# Nanobody substitutions against a CobQ/CobB/MinD/ParA domain

The surface this nanobody covers combines helices, strands and loops, with charged side chains lying beside aromatic ones. It belongs to a CobQ/CobB/MinD/ParA nucleotide binding domain-containing protein. All structures and binding outcomes here are computed, and none has been tested experimentally.

Target sequence: MEFSGSLVNKGFTIAVSGKGGVGKTGLSALLIRCLSRKGYVLAIDADPDSNLPHALGMTVRKSVGDIRETIMHAPARSPEAANKGGAFQTALHEIVEEGDNNIDLLVMGRPEGEGCYCPVNNILRQVIDAKANSYDFTVIDCEAGLEHLSRRTTRDVDLMIAVSDATWNGLLTAKRVKDLAKELVVNFSEVMLIANKVTDETRPGLERMVQENGLEITAYVPYDPQIALADALGKPIIELPEDSPASIAVVQVCEKISERATR

Starting nanobody: QVQLVESGGGLVQSGDSLRLSCTASGRTFSRYRMGWYRQAPGKRRELVADIIGDAPPRYADSVKGRFTISRDNTKDTVYLQMNSLKPEDTAVYYCNALRPARGEDYWGKGTQVTVSS

Computed backbone of the complex, before any changes:
Amino acid sequence: MEFSGSLVNKGFTIAVSGKGGVGKTGLSALLIRCLSRKGYVLAIDADPDSNLPHALGMTVRKSVGDIRETIMHAPARSPEAANKGGAFQTALHEIVEEGDNNIDLLVMGRPEGEGCYCPVNNILRQVIDAKANSYDFTVIDCEAGLEHLSRRTTRDVDLMIAVSDATWNGLLTAKRVKDLAKELVVNFSEVMLIANKVTDETRPGLERMVQENGLEITAYVPYDPQIALADALGKPIIELPEDSPASIAVVQVCEKISERATR
Amino acid sequence: QVQLVESGGGLVQSGDSLRLSCTASGRTFSRYRMGWYRQAPGKRRELVADIIGDAPPRYADSVKGRFTISRDNTKDTVYLQMNSLKPEDTAVYYCNALRPARGEDYWGKGTQVTVSS
């Protein structure tokens, strides 16, 4: 009997989505921090307008987009041209950035080349297929909404987290994305809706609107002035104090995720 | 080209202790997730314990409180201290070194642990 596998159990893959300005990437960083204390985490930066590497305090030299472009332009008689799929898999092993806290990071980069908009989902699926089973958790920081994920990529996602700001219109948009995922037969095991940047002033009104409209909100993450300060000073969000309001709220989300991953 | 060499297995009585060691050769293993797995006859290989960077070690429920994993990066060695051994702990114990970023997954040949009643 040969031993050829790595881990016996399947990794748990999470996609985090939200519009610009809702604080999605900061939440992703805090979630990744918490999960990294429970297991080995692959973080995937799949939002070209976000800065997940900075939020994690990490530097990445090459993106998936960079290596795909190199392979697509390889000389016709090179080994890479003869086996572009194999060359891509080999190159993935070279560009993953290893962190010190059980966090590895991969940046998808711009979708502009041959793999822009339409085939981005196929590339992300290939990355998930190649890497996710070797980690306990994979966290994908996605750009606005799950509209950019095709049915094919979302079949490898166990949990979707839709992040909204603390506005009614933001929550309705996030709910529509959740409802659309169900209609498109997107294979999520679960979908969580998180309201971010919630203040003491807005929370009671928001909770009433949520209740009156039958929304299911997994967590309310408070506005945290220390996140705003970190952003203003260019400090990584992963360094946010553990007792900061957002940190405490994200730990509760992290515990729910960990419980699901062990089922 | 990492080789993992397990040692410390043997035949013991129920209630005894054993300490397994796994030494890596060929490369410094500070970047590897180190783990112990076991496989009893007729059963699937299962994780016993692993040690992940600075995070608390993880343990299978069946060994919590009895087994302790530790690592010494200066000796490229990972240890499994097994206390209060039970007959159901009888298995071949395998050391694993995993570095998923680089696609590296190494296994030792295993060391037999047999716990008699």

Numbering is sequential along each chain. Substitutions are always in the binder, and each step is compared with the best design so far.

## Step 1: R31->I, R33->Y, R102->K

Q: What follows from replacing two CDR1 arginines and one in CDR3?

A: Predicted affinity decreases sharply, and no reliable pose emerges. The original arginines form salt bridges with target D100, D136 and E98, respectively. Losing charge may matter, but the three effects cannot be separated.

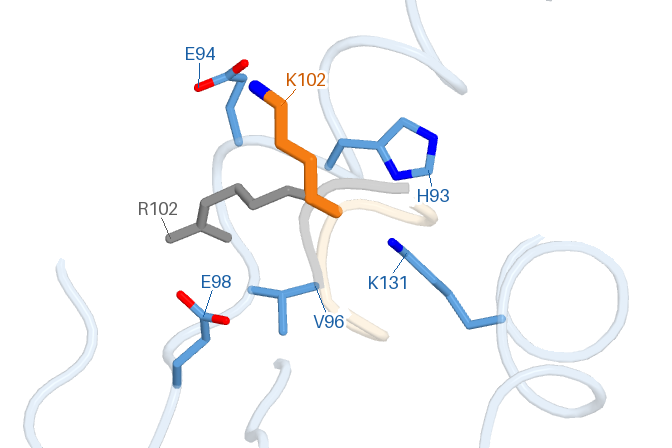
R102->K, laid onto the earlier pose near target H93, V96 and E98, with the old side chain gray, the new one orange and target residues blue. These views use one predicted model apiece and draw its polar contacts as dashes; the description keeps to bonds found in a majority of the models.

## Step 2: L98->N, A101->L

Q: How do these two CDR3 substitutions affect the interface?

A: The modelled interaction gets much weaker. Binder position 98 makes little contact either way. L101 adds packing on target H93 but loses alanine's backbone hydrogen bond to target Y135. The binder shifts, perhaps to accommodate the larger side chain.

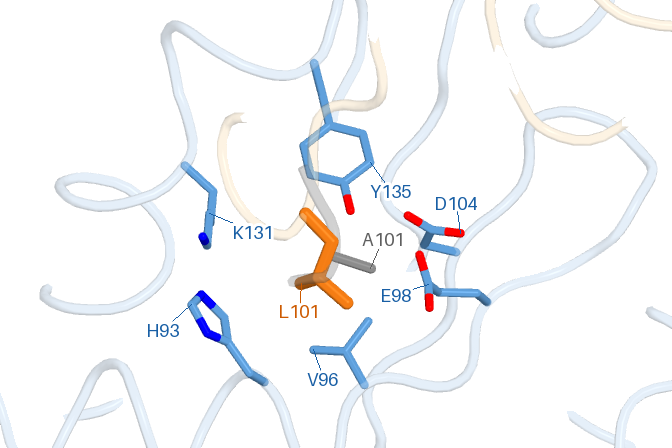
A101->L near target H93, V96, E98 and Y135.

## Step 3: P56->V, P57->T

Q: What happens when both CDR2 prolines are replaced?

A: The pair is predicted to improve binding and is carried forward. V56 packs against target R37 and K38, whereas proline only grazes R37. Position 57 has no stable contact before or after. The new packing may outweigh two lost bonds, from binder R31 to target D100 and binder I52 to target N102.

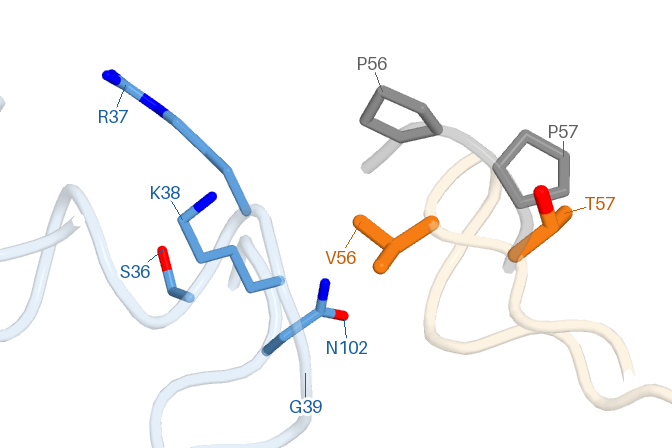
P56->V and P57->T near target R37 and K38.

## Step 4: R102->Y

Q: How does tyrosine compare with this CDR3 arginine?

A: It is predicted to bind worse. Arginine forms a salt bridge with target E98 and hydrogen bonds to the backbone of target H93 and V96, while tyrosine only packs on E98. Those bonds seem worth more than relief from the like charge of nearby target R61.

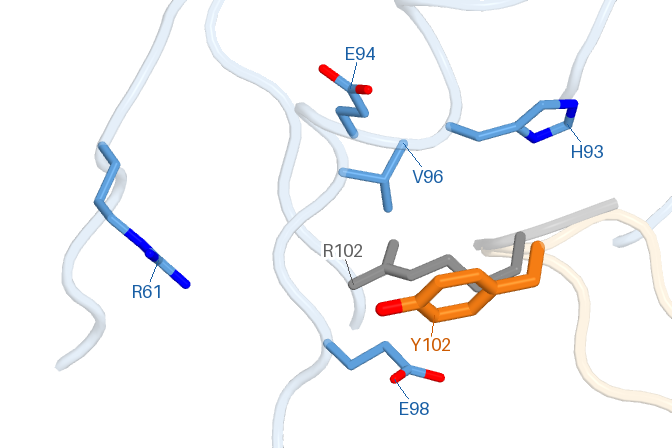
R102->Y near target R61, H93, V96 and E98.

## Step 5: R31->F, R99->N, D105->W

Q: What is the effect of exchanging three charged CDR residues for neutral ones?

A: The predicted effect is strongly negative, leaving no dependable pose. Beforehand, binder R31 packs on target E98, binder R99 forms a salt bridge with it, and binder D105 hydrogen-bonds to target S6. Neutral replacements may suit the acidic loop poorly, though no single cause is isolated.

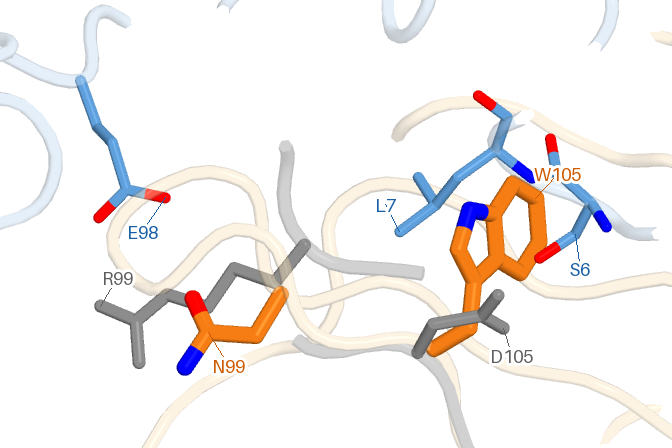
D105->W and R99->N, laid onto the earlier pose near target S6, L7 and E98.

## Step 6: R58->Q

Q: What does glutamine do in place of this CDR2 arginine?

A: Predicted affinity increases, and Q58 is kept. A hydrogen bond replaces the salt bridge to target D136, and binder R31 regains its bridge to target D100. Since binder R33 already pairs with D136, a second positive charge may be unnecessary here.

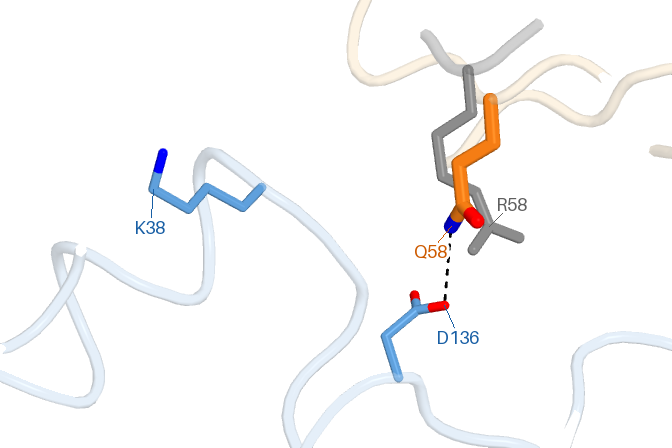
R58->Q near target K38 and D136.

## Step 7: I52->F, L98->M

Q: How does this exchange of hydrophobic residues in CDR2 and CDR3 fare?

A: It is predicted to impair binding. F52 still touches target G39 and N102 but loses isoleucine's contact with target Y40. M98 packs on target S134 just as leucine does. The ring may fit poorly, although methionine could also contribute.

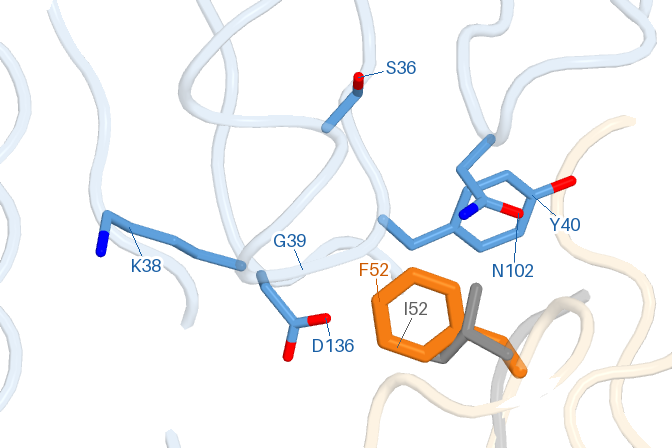
I52->F near target G39, Y40 and N102.

## Step 8: R33->K, V56->P

Q: What comes of lysine in CDR1 together with proline in CDR2?

A: The design is predicted to bind far worse, and its pose shifts. K33 preserves the salt bridge to target D136 and adds packing on target Y40. P56 gives up valine's packing on target R37 and K38, making it the likelier cause.

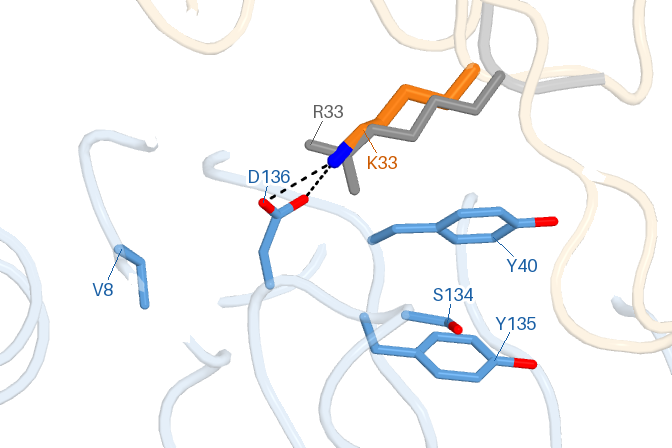
R33->K near target Y40 and D136.

## Step 9: R31->V

Q: How does valine alone perform at this CDR1 position?

A: The modelled interaction gets weaker. Arginine packs on target E98, hydrogen-bonds to the target G99 backbone and pairs with target D100. Valine makes no lasting contact, probably because it lacks both reach and charge.

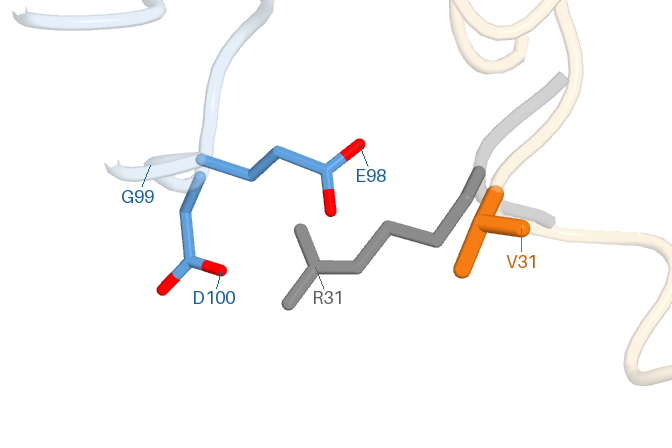
R31->V near target E98, G99 and D100.

## Step 10: R33->L, R99->S

Q: What happens with leucine in CDR1 and serine in CDR3?

A: Predicted affinity decreases greatly, with no trustworthy pose. Neither can reproduce the arginines' salt bridges, from binder R33 to target D136 and binder R99 to target E98. Either loss, or both, may be responsible.

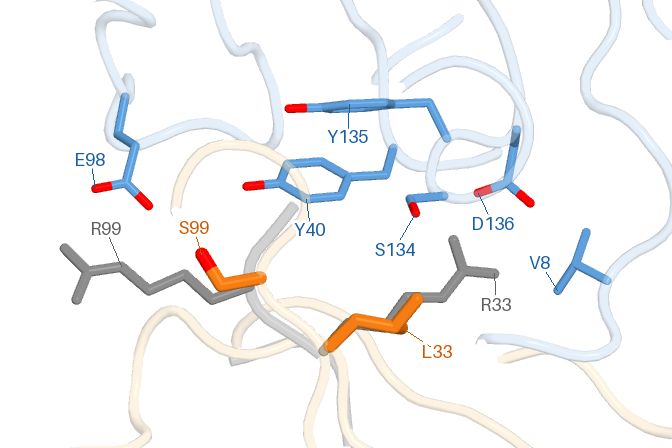
R33->L and R99->S, laid onto the earlier pose near target E98 and D136.

## Step 11: T28->D, D50->K, I52->V

Q: How do one CDR1 and two CDR2 substitutions act together?

A: The predicted effect is positive, and all three are retained. Unlike the aspartate, which has no stable contact, K50 packs on target L7, hydrogen-bonds to the target V8 backbone and takes over binder R33's salt bridge to target D136. V52 keeps contact with target Y40 and N102 but loses G39, and position 28 stays unengaged.

The pose shifts, bringing binder L47 against target L7 and binder A55 against target E2. The charge reversal beside D136 is a plausible explanation, but is not tested alone.

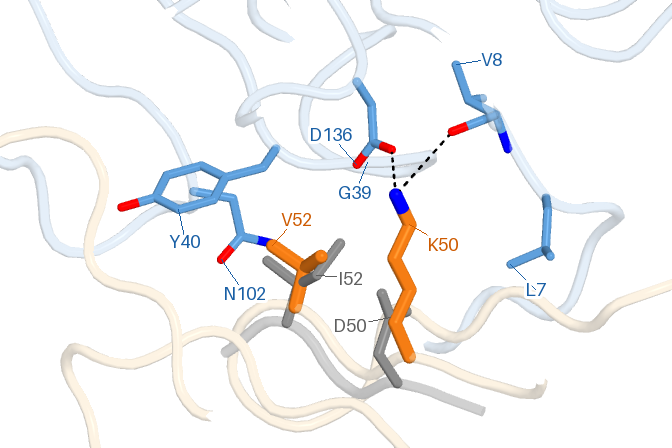
I52->V and D50->K near target L7, V8, Y40 and D136.

## Step 12: A101->L

Q: What does this CDR3 leucine do on its own?

A: It is predicted to impair binding severely. Leucine adds contacts with target H93 and K131 but loses the backbone bond to target Y135. As the binder shifts, its A55 leaves target E2 and F3, and its L47 leaves target L7. Extra bulk here appears to disturb distant contacts.

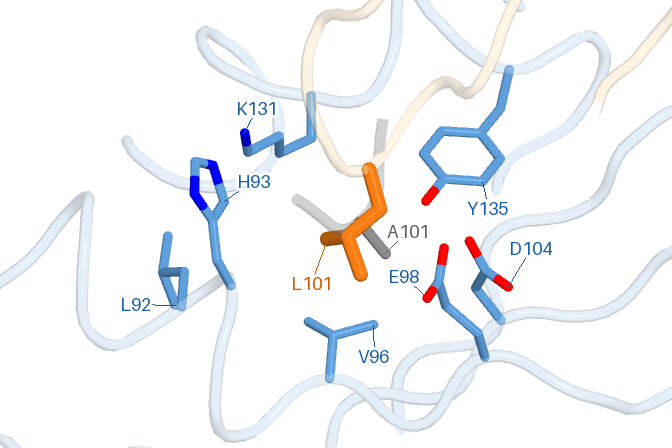
A101->L near target H93, K131 and Y135.

## Step 13: G53->A, V56->G

Q: What results from adding a side chain at one CDR2 position and removing another?

A: The design is predicted to bind much worse. A53 lacks glycine's backbone bond to target N102, and G56 loses valine's packing on target F3, R37 and K38. The pose shifts, and binder A55 and T57 lose their backbone pairing with target F3. Either substitution could be unsettling the loop.

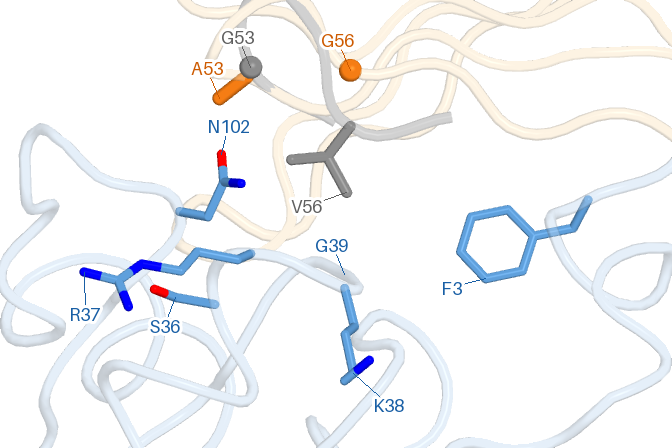
V56->G and G53->A near target F3, R37, K38 and N102.

## Step 14: V52->I, V56->P, Q58->R

Q: What happens when three CDR2 positions return to their starting residues?

A: The modelled interaction gets far weaker. I52 gains a backbone bond to target N102, and R58 a salt bridge to target D136. However, R58 lacks glutamine's contacts with target S6, L7 and V8, and P56 only brushes target R37. The shifted binder also loses its backbone pairing with target F3, which may outweigh the new bonds.

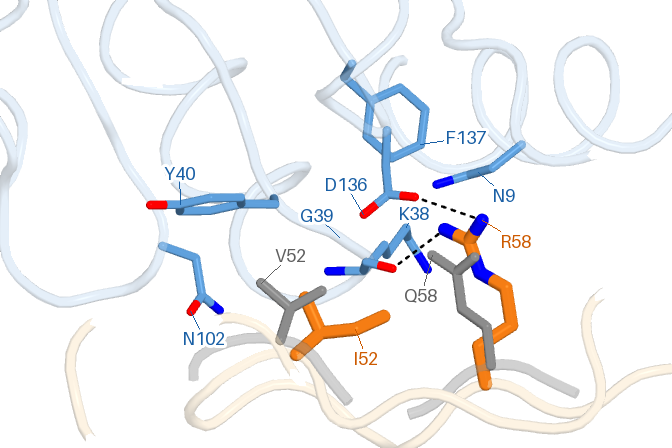
Q58->R and V52->I near target K38, Y40, N102 and D136.

## Step 15: V56->P

Q: What is the effect of this CDR2 proline alone?

A: Predicted affinity decreases steeply. Packing on target F3, R37 and K38 disappears, the pose moves, and binder A55 loses its backbone bond to target F3. Proline's constrained ring probably cannot supply valine's packing or support the same loop shape.

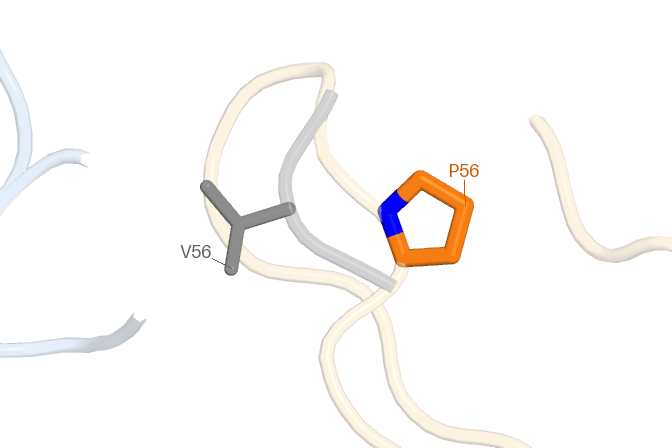
V56->P, with the old binder laid onto the new pose and no target residue close enough to draw.

## Step 16: V56->T, Y59->T

Q: How do two threonines fare in CDR2?

A: They are predicted to impair binding. T56 trades valine's packing for a hydrogen bond to the target R37 backbone. T59 keeps tyrosine's backbone bond to target G5, loses the one to L7 and gains a hydrogen bond to target S4. Threonine resembles valine in shape, so polarity at 56 may be a drawback, though position 59 could share the cost.

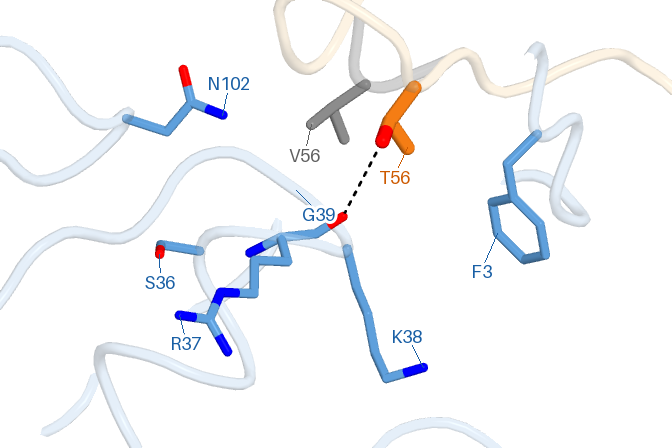
V56->T near target F3, R37 and K38.

## Step 17: V56->A, Y59->M

Q: What about alanine and methionine at the same positions?

A: The predicted effect is negative. A56 makes only a glancing contact with target R37, and M59 loses the backbone bonds to target G5 and L7. The pose shifts, pulling binder V52 off target Y40 and N102. Reduced packing and lost backbone pairing may both contribute.

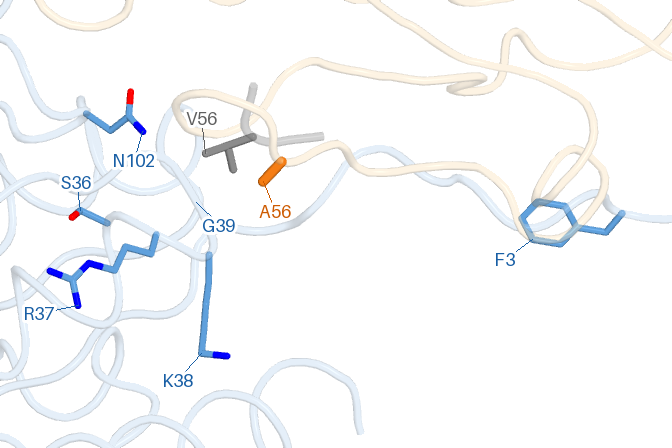
V56->A near target F3, R37 and K38.

## The resulting design

The best design overall comes from step 11 and carries T28->D, D50->K, I52->V, P56->V, P57->T and R58->Q. It is predicted to bind far better than the starting nanobody, with a confidently modelled interface.

Final nanobody: QVQLVESGGGLVQSGDSLRLSCTASGRDFSRYRMGWYRQAPGKRRELVAKIVGDAVTQYADSVKGRFTISRDNTKDTVYLQMNSLKPEDTAVYYCNALRPARGEDYWGKGTQVTVSS

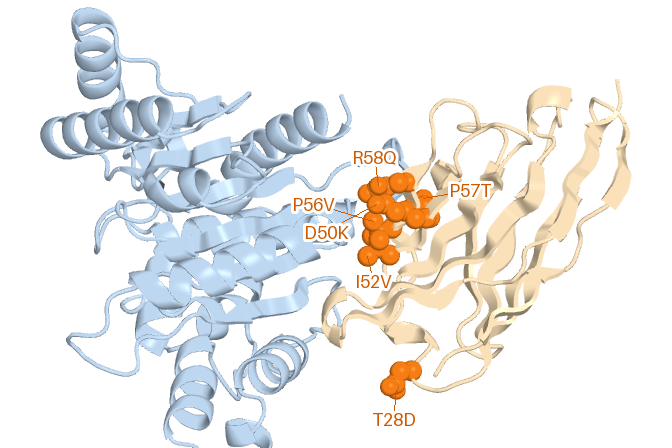
The whole final complex, with the target pale blue, the binder pale orange and side chains that differ from the start as orange spheres.

## What this target wants from a binder

The predictions favor a CDR2 that lies along the target's N-terminal segment, with binder A55, T57 and Y59 pairing backbone to backbone with target F3, G5 and L7. Binder position 56 suits a branched hydrophobic residue, valine, against target F3, R37 and K38. Near target D136, the favored arrangement is lysine at binder 50 and neutral glutamine at 58, with valine at 52 against target Y40. The contributions of K50 and V52 remain unseparated.

The target's acidic E98 to D100 loop favors long, positive side chains. Single substitutions support binder R31 and R102, while the evidence for R99 is less direct. Between R99 and R102, binder P100 packs on target Y40, S134 and Y135, and a small A101 fits against target V96 and E98.

The predictions argue against proline at binder 56, leucine's bulk at 101, and neutral replacements for the arginines facing the acidic loop. An added local contact is predicted to be of little help when the binder loses its wider fit.